The surface this nanobody covered lay on a DNA polymerase helix-hairpin-helix motif domain-containing protein from Mycoplasma sp. It ran from the N-terminal stretch across short strands and loops to two helical patches, mixing aromatic and aliphatic side chains with charged ones. The structures and binding effects described here were all computed, and none should be taken as an experimental result.

Target sequence, possibly one domain of the full protein: MSRGFKFRNIDIYRSLEKTFILHEDNESLIIPLMAIDGLGEQVAKNIVVEREKGSFISEKDFIDRTKINKTQLGKLKALDILNFN

Starting nanobody: QVQLQESGGGLVQPGGSLRLSCAASGLTSGIKIMGWFRQAPGKEREFVAMIILHNGVADYADSVKGRFTISRDNGKNTVYLQMDSLKPEDTAVYYCAAVILRFGRVSGSGPYASWGQGTQVTVSS

Structure prediction before any mutation:
């Protein structure tokens, strides 16, 4: 039974702004960035554009490149999706 | 703790229309996304449409774009799937899904979905 289709957490390096991505396992979907309440379209687009230029190397680098505000950043931290390595 | 009730399925001729409804009840405060999947006999479940509840952003499978429209009732954790120009290929059990985001700092946390029991849509002469 395929009704156990799964959802994967928002991924800073994979999630799109508005659309779901079918995972390589063909049975799960990666949730879009704009599912985060209060994350606006411009910040979501900045994340997608900036990650293509190179990985985010620090919280300061992430803030500078995405123009994310303090409230939005707090929401990303609460979801435990920020990794700077 | 989240229960989903689908309704609106049935038998319809090719070219016809149906409107599916899905209402979420129980502990609904964490639901961020709702939508629809379908499964035809002998086939894998496939994505149909999903909507982000707080902003109305919708996503559709290519096979239904232009024919199906997902919408929401903001105050009631209810979504609708308007299905127009129905084809025999649309015949399936349609399942509602509601997706909850969880905080990732708690062990075992992550997004999870509640699923409805399904409603049959049959498109046949």
């Amino acid at each position: 039974m395929s009704r156990g289709f799964k959802f994967r957490n928002i991924d800073i390096y994979r999630s799109l702004e508005k659309t779901f991505i079918l995972h390589e396992d063909n049975e799960s979907l990666i949730i879009p960035l704009m599912a985060i309440d209060g994350l606006g379209e411009q910040v979501a687009k900045n994340i997608v554009v900036e990650r293509e230029k190179g990985s985010f190397i620090s919280e300061k680098d992430f803030i500078d490149r995405t123009k994310i505000n303090k409230t939005q950043l707090g929401k990303l931290k609460a979801l435990d999706i920020l990794n700077f390595n | 703790q989240v229960q989903l009730q689908e309704s609106g399925g049935g038998l319809v001729q090719p070219g016809g229309s149906l409107r599916l409804s899905c209402a979420a009840s129980g502990l609904t405060s964490g639901i961020k996304i709702m939508g629809w999947f379908r499964q035809a006999p002998g086939k894998e479940r496939e994505f149909v449409a999903m909507i982000i509840l707080h902003n109305g952003v919708a996503d559709y499978a290519d096979s239904v774009k232009g024919r199906f429209t997902i919408s929401r009732d903001n105050g009631k954790n209810t979504v609708y799937l308007q299905m127009d120009s129905l084809k025999p290929e649309d015949t399936a059990v349609y399942y509602c899904a509601a997706v909850i985001l969880r905080f990732g700092r708690v062990s075992g946390s992550g997004p999870y979905a509640s699923w409805g029991q399904g409603t049959q849509v049959t498109v046949s002469s």

Residues are numbered sequentially along each chain, without an antibody numbering scheme. In the starting model, the binder's CDR1 and CDR2 sat around target Phe20, Met34 and Ala35, CDR3 reached from target Phe7 to Ala78, and framework residues covered target Phe5 and Leu29. A script chose the substitutions, making each design from the running best.

## Design 1: V99A, F103L, A113D

Together, V99A, F103L and A113D were predicted to destabilize the complex severely. In CDR3, Val99 and Ala113 had rested against target Phe7, and Phe103 against target Ala78. The variant could not be placed reliably. Smaller side chains and a new charge beside an aromatic ring may all have contributed. The starting design remained the running best.

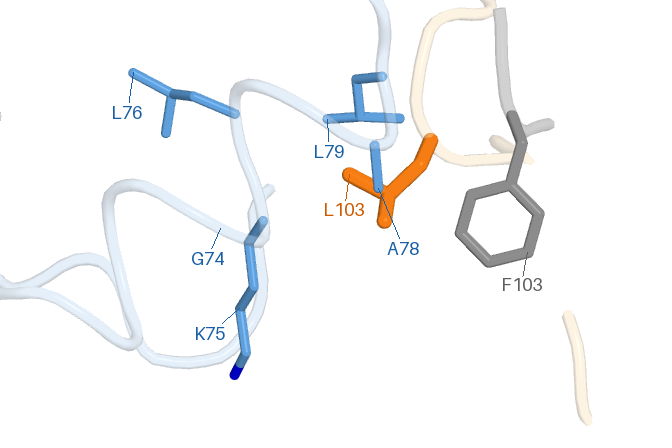
F103L laid onto the earlier pose near target Lys75, Ala78 and Leu79, with the old side chain gray, the new one orange and target residues blue. The close-ups each come from a single predicted structure, whose polar contacts are dashed; the description keeps to bonds found in a majority of the models.

## Design 2: F103Y, G108P, A113S

F103Y, G108P and A113S brought a predicted gain. Where the binder's Phe103 had met only target Ala78, tyrosine also reached Lys75 and Leu79. Ser113 kept the contact with target Phe7, though the binder's Pro111 lost its own. Position 108 made no lasting contact as glycine or proline. Wider coverage of the helix or a stiffer CDR3 could have helped, but the effects could not be separated. All three substitutions were carried forward in the new running best.

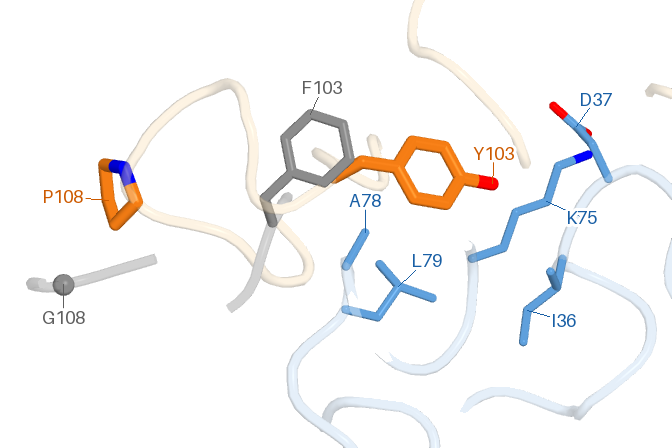
F103Y and G108P, with target Asp37, Lys75, Ala78 and Leu79.

## Design 3: G110R

With G110R, predicted affinity was far lower. Gly110 in CDR3 had only grazed target Asn9, and the arginine variant had no dependable binding position. The loop may have needed glycine's small size or backbone freedom here.

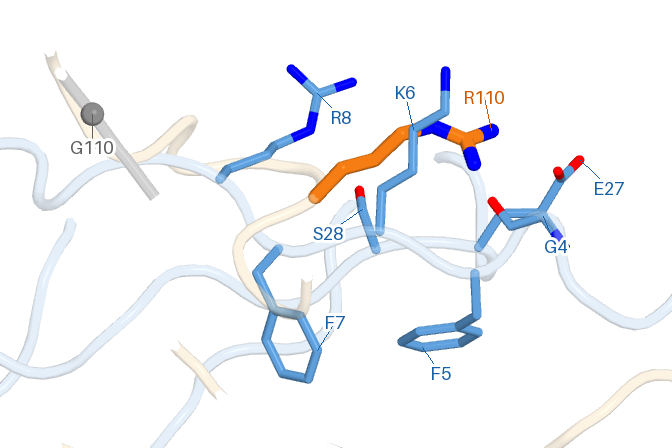
G110R laid onto the earlier pose, near target Phe5, Lys6, Phe7 and Arg8.

## Design 4: Y103N

Y103N was predicted to diminish binding sharply. The binder's Tyr103 had spanned target Lys75, Ala78 and Leu79, whereas asparagine left the model unsure how the proteins met. A short amide probably could not replace the broad ring against this helix.

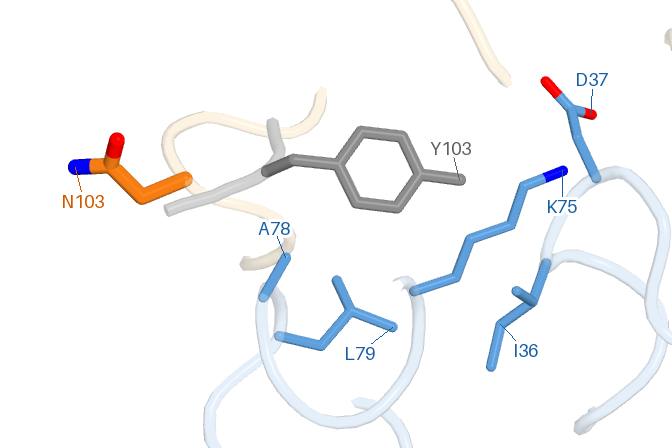
Y103N, with target Asp37, Lys75, Ala78 and Leu79.

## Design 5: L101Q

L101Q produced a large predicted loss. Leu101 in CDR3 had lain against target Ala35, and no convincing complex emerged with glutamine. Its amide would have found no hydrogen-bonding partner in an alanine side chain, which suggested a preference for nonpolar chemistry here.

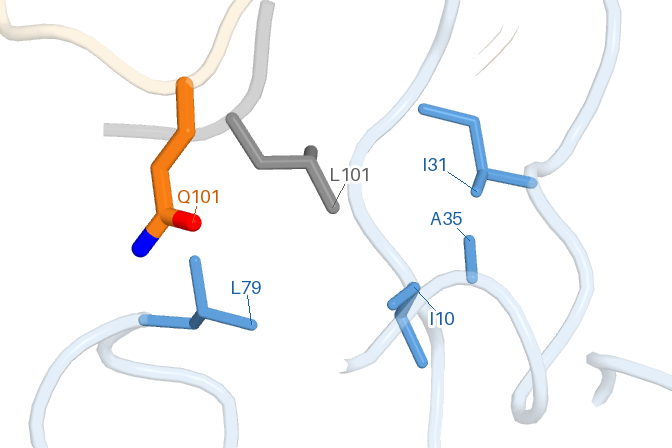
L101Q laid onto the earlier pose, near target Ile10, Ile31, Ala35 and Leu79.

## Design 6: I52G, V99A, S109G

The combination of I52G, V99A and S109G was predicted to destabilize the complex greatly. Ile52 in CDR2 had touched target Met34 and Ala35, Val99 in CDR3 had touched target Phe7, and the binder's Ser109 had no regular partner. The variant's placement was uncertain, plausibly because nonpolar bulk was stripped from two parts of the interface at once.

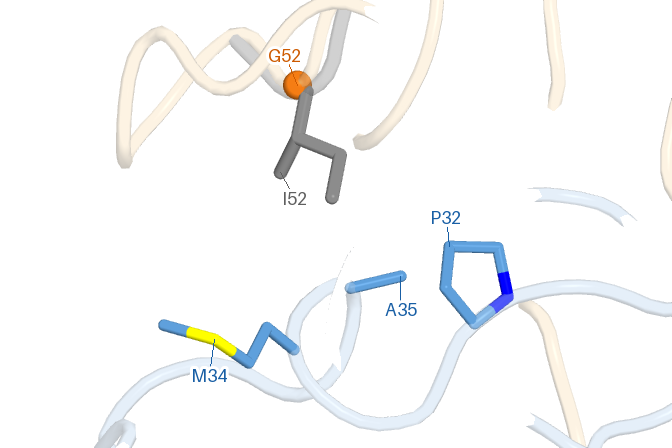
I52G laid onto the earlier pose, beside target Pro32, Met34 and Ala35.

## Design 7: D59P, A97D, R102Y

Predicted affinity fell steeply with D59P, A97D and R102Y. Asp59 in CDR2 had contacted target Thr19 and Phe20, hydrogen bonding to the latter's backbone. In CDR3, Ala97 had no stable contact and Arg102 only brushed target Ala78 and Leu79. No trustworthy arrangement emerged. Proline could not have reproduced aspartate's side-chain hydrogen bonding, but the other substitutions may have mattered as much.

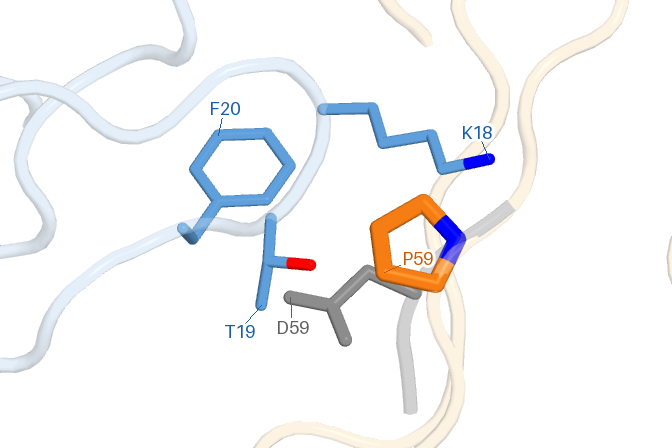
D59P, with target Lys18, Thr19 and Phe20.

## Design 8: K32P, N55S, L101N

K32P, N55S and L101N gave a heavy predicted loss. Lys32 in CDR1 had formed a salt bridge with target Asp37, Asn55 in CDR2 had hydrogen bonded to the backbone of target Met34, and Leu101 in CDR3 had covered target Ala35. With all three CDRs altered and the variant's position unresolved, no single cause could be identified, although the polar residue at 101 echoed design 5.

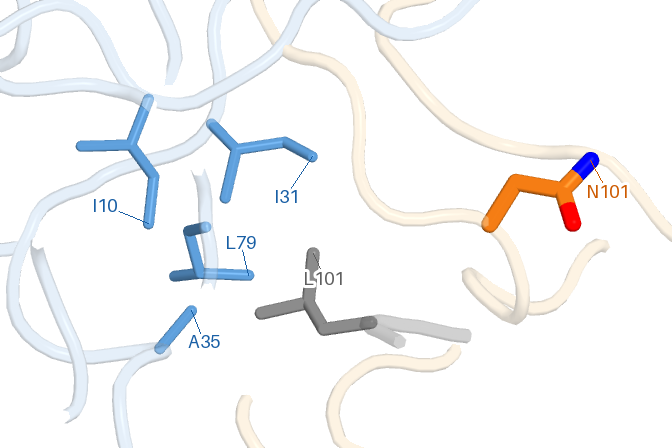
L101N laid onto the earlier pose, near target Ile10, Ile31, Ala35 and Leu79.

## Design 9: N55D

N55D alone was predicted to diminish binding greatly. The binder's Asn55 had hydrogen bonded to the backbone of target Met34, but aspartate scarcely reached that residue. Elsewhere in CDR2, Met50 lost target Phe7, Ile52 lost target Ala35, and Asp59 lost its bond to the target Phe20 backbone. Exchanging a hydrogen-bond donor for a negative charge may have unsettled the whole loop.

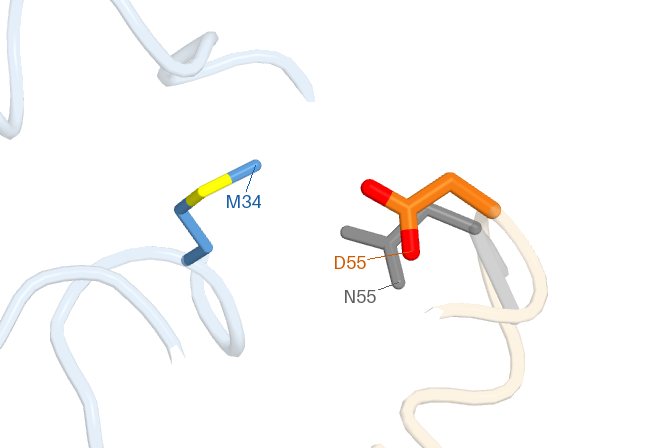
N55D beside target Met34.

## Design 10: V99L, L101I, P111Y

With V99L, L101I and P111Y, predicted affinity was much lower. The new CDR3 side chains actually reached further: Leu99 added target Ile31 to Phe7, and Ile101 added target Leu79 to Ala35. Tyr111 kept target Asn9 and Ile31, gave up Arg8, and gained Leu79 and Ile10, bonding to the Ile10 backbone.

Meanwhile, the binder's Asn55 and Gly104 lost their hydrogen bonds to target Met34 and Ala78, although Ser109 picked one up with Ala78. Framework Glu44 also came near the like-charged target Glu27. The added bulk may have shifted the binder at a cost the new contacts could not repay.

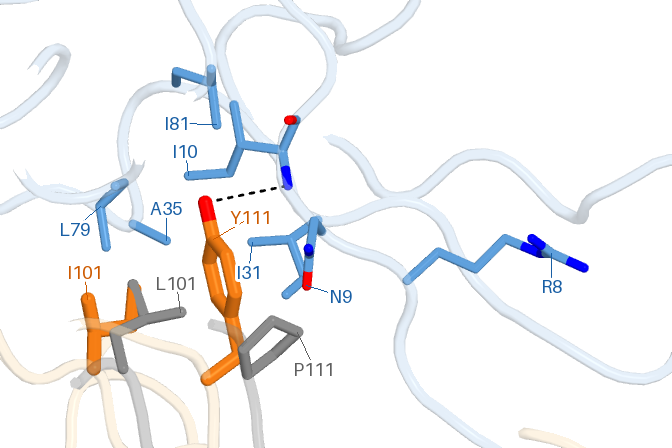
P111Y and L101I, with target Asn9, Ile10, Ile31, Ala35 and Leu79.

## Design 11: D59G, A97H, G104V

D59G, A97H and G104V were predicted to destabilize the complex substantially. On the binder, Gly59 lost aspartate's hold on target Thr19 and Phe20, and Val104 merely skimmed target Ala78, where glycine had made a backbone-to-backbone hydrogen bond. Asn55 lost its bond to target Met34 too, and Met50 left target Phe7. New packing, including His97 against target Phe7 and Phe47 against target Phe20, apparently did not compensate.

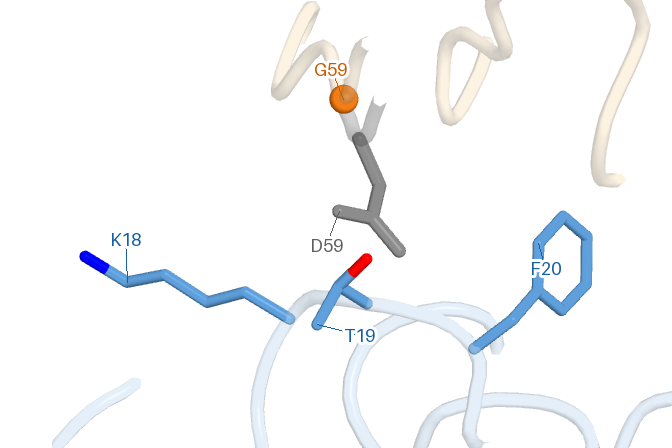
D59G, with target Lys18, Thr19 and Phe20.

## Design 12: G104L

G104L led to a large predicted loss. The binder adopted a different pose, with Leu104 against target Phe20 and Ile31 in place of glycine's backbone bond to target Ala78. Taken with the valine in design 11, this suggested that a bulky side chain at 104 fitted the original arrangement poorly.

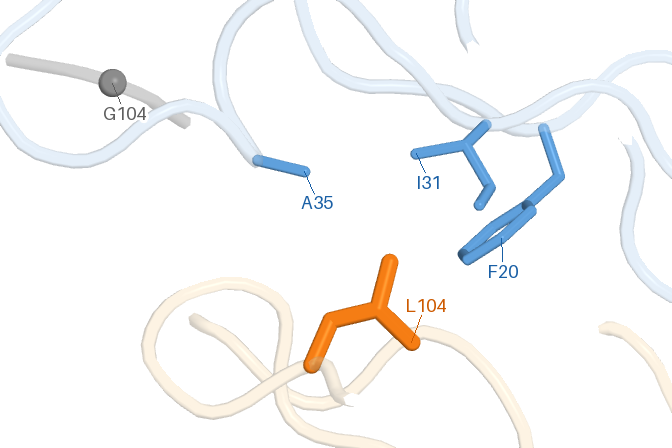
G104L with the old binder laid onto the new pose, beside target Phe20, Ile31 and Ala35.

## Design 13: P108L, P111S, S113A

P108L, P111S and S113A were predicted to diminish binding. The binder's Pro111 had nestled against target Arg8, Asn9 and Ile31, while serine made only glancing contact with Phe7, Asn9 and Ile31. Position 108 still had no consistent partner, and Ala113 stayed on target Phe7. The binder's Lys32 salt bridge and Gly104 backbone bond also disappeared. Removing two prolines may have loosened CDR3, though neither was tested alone.

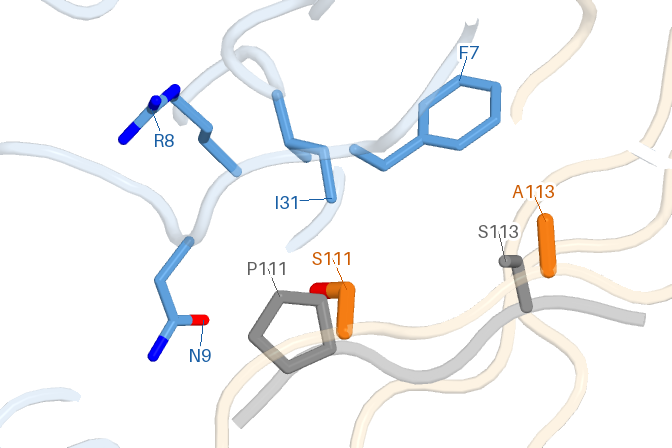
P111S and S113A, with target Phe7, Arg8, Asn9 and Ile31.

## Design 14: V99G

Predicted affinity was far lower with V99G. The binder's Val99 had leaned on target Phe7, and glycine yielded no credible bound arrangement. This single substitution suggested that valine was needed to fill space against the ring or to brace CDR3, consistent with the two designs containing V99A.

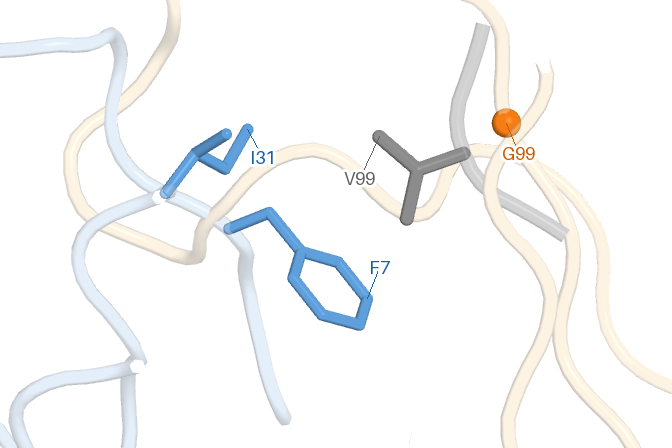
V99G laid onto the earlier pose, near target Phe7 and Ile31.

## Design 15: V106R

V106R was predicted to boost binding. Neither valine nor arginine at this CDR3 position held a persistent contact, although the binder's Pro111 regained target Phe7. Target Asp80 lay nearby, so a longer-range attraction was conceivable, but the contacts did not explain the gain. Arg106 was carried forward in the new running best.

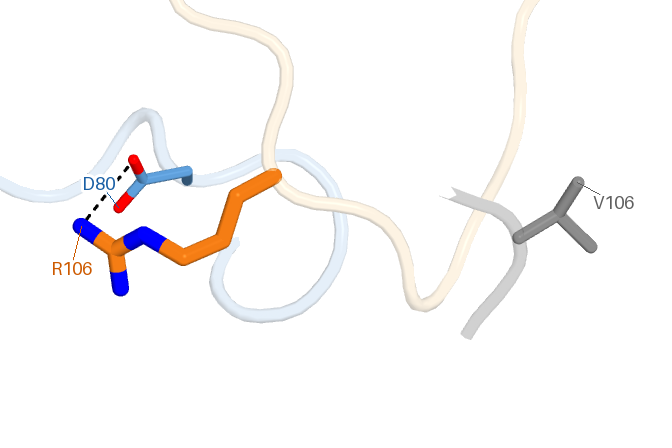
V106R with the old binder laid onto the new pose, near target Asp80.

## Design 16: M50S

M50S was predicted to stabilize the complex. Met50 in CDR2 had pressed against target Phe20, whereas serine only lightly touched Lys18 and Phe20. Around it, the binder's Lys32 gained target Ala35, Ile33 traded target Ile31 for Pro32, and Arg45 gained target Gly4. The binder's Phe47 left target Leu29, and Ile52 left target Ala35. The smaller side chain may have let the surfaces settle into a better fit. This design became the running best.

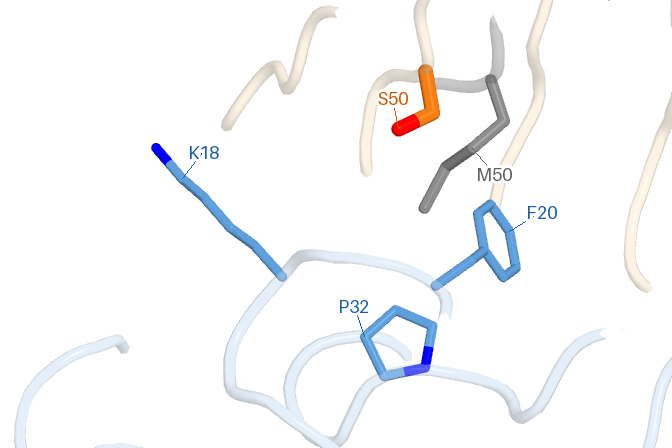
M50S, with target Lys18, Phe20 and Pro32.

## Design 17: A58V

A58V left predicted affinity essentially unchanged. Alanine and valine at this CDR2 position both made only marginal contact with target Lys18, so the extra methyl groups probably had little to engage. The running best kept Ala58.

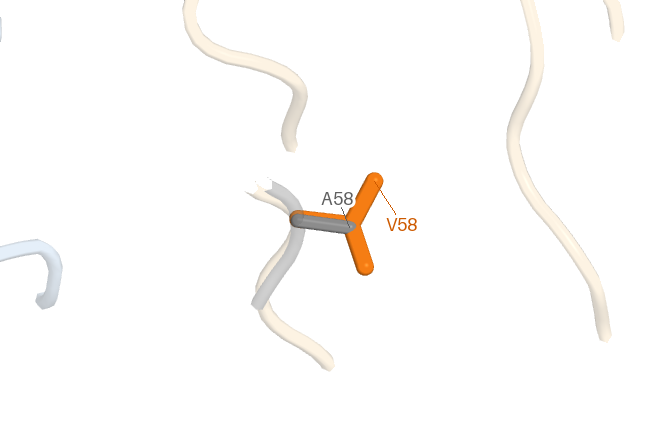
A58V, with no target residue close enough to be drawn.

## Design 18: Y103K

Y103K resulted in a predicted loss. In the running best, the binder's Tyr103 lay against target Asp37, Lys75, Ala78 and Leu79, and hydrogen bonded to both the side chain and backbone of Asp37. Lysine retained only Ala78 and formed no salt bridge with Asp37. The binder's Leu101 gained target Ala35 and Leu79, and Gly104 recovered its bond to target Ala78, but these apparently could not replace the ring and its hydroxyl.

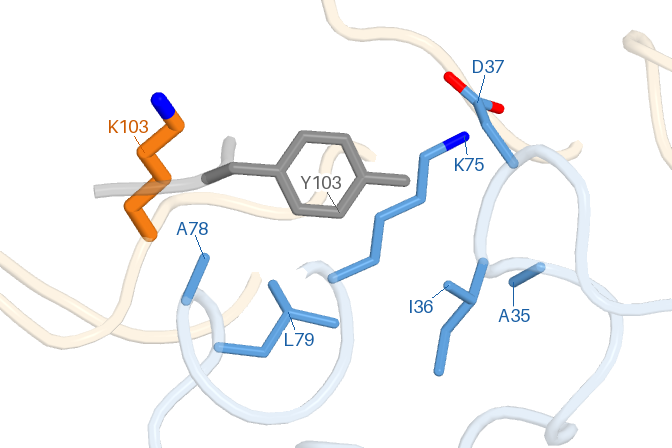
Y103K, with target Asp37, Lys75, Ala78 and Leu79.

## What this target wants from a binder

The best design overall was design 16, carrying M50S, F103Y, V106R, G108P and A113S. Its interface was modelled with confidence, and its predicted affinity was far higher than at the start.

Final sequence: QVQLQESGGGLVQPGGSLRLSCAASGLTSGIKIMGWFRQAPGKEREFVASIILHNGVADYADSVKGRFTISRDNGKNTVYLQMDSLKPEDTAVYYCAAVILRYGRRSPSGPYSSWGQGTQVTVSS

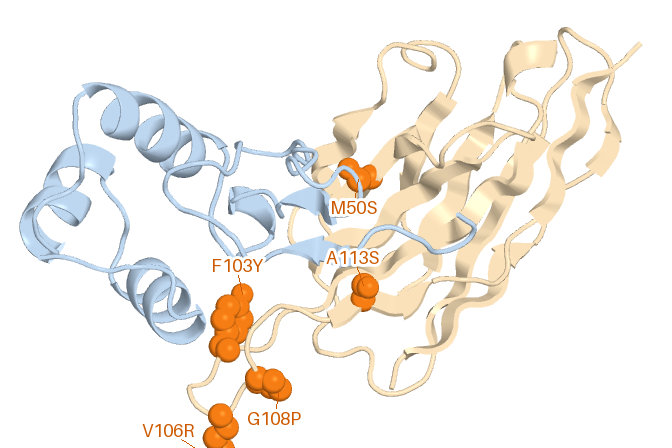
The final complex, with the target pale blue, the binder pale orange and side chains that differ from the start as orange spheres.

The predictions favored nonpolar cover for the target's hydrophobic surface. In the final binder, Val99 met target Phe7, Phe20 and Ile31, Leu101 met Ile31, and Pro111 lay along Arg8, Asn9 and Ile31. Framework Phe37 and Trp115 covered target Phe5 and Phe7, though neither was varied. Near target Phe20, a small serine at binder position 50 was preferred to methionine.

Around target Asp37, the favored binder offered polar partners: a salt bridge from Lys32, hydrogen bonds from His54 to the neighboring backbone, and Tyr103, which bonded to Asp37 while covering the Lys75 to Leu79 helix. The binder's Asp59 hydrogen bonded to target Thr19. Arginine at 106 was also favored, for reasons that remained unclear.

The clearest things to avoid, judging by the predictions for single substitutions, were glycine at 99, a polar amide at 101, asparagine or lysine at 103, aspartate at 55, and bulky replacements for Gly104 or Gly110. Extra contacts alone were a poor guide, and the predictions appeared to favor side chains that let all three CDRs and the framework sit on the target together.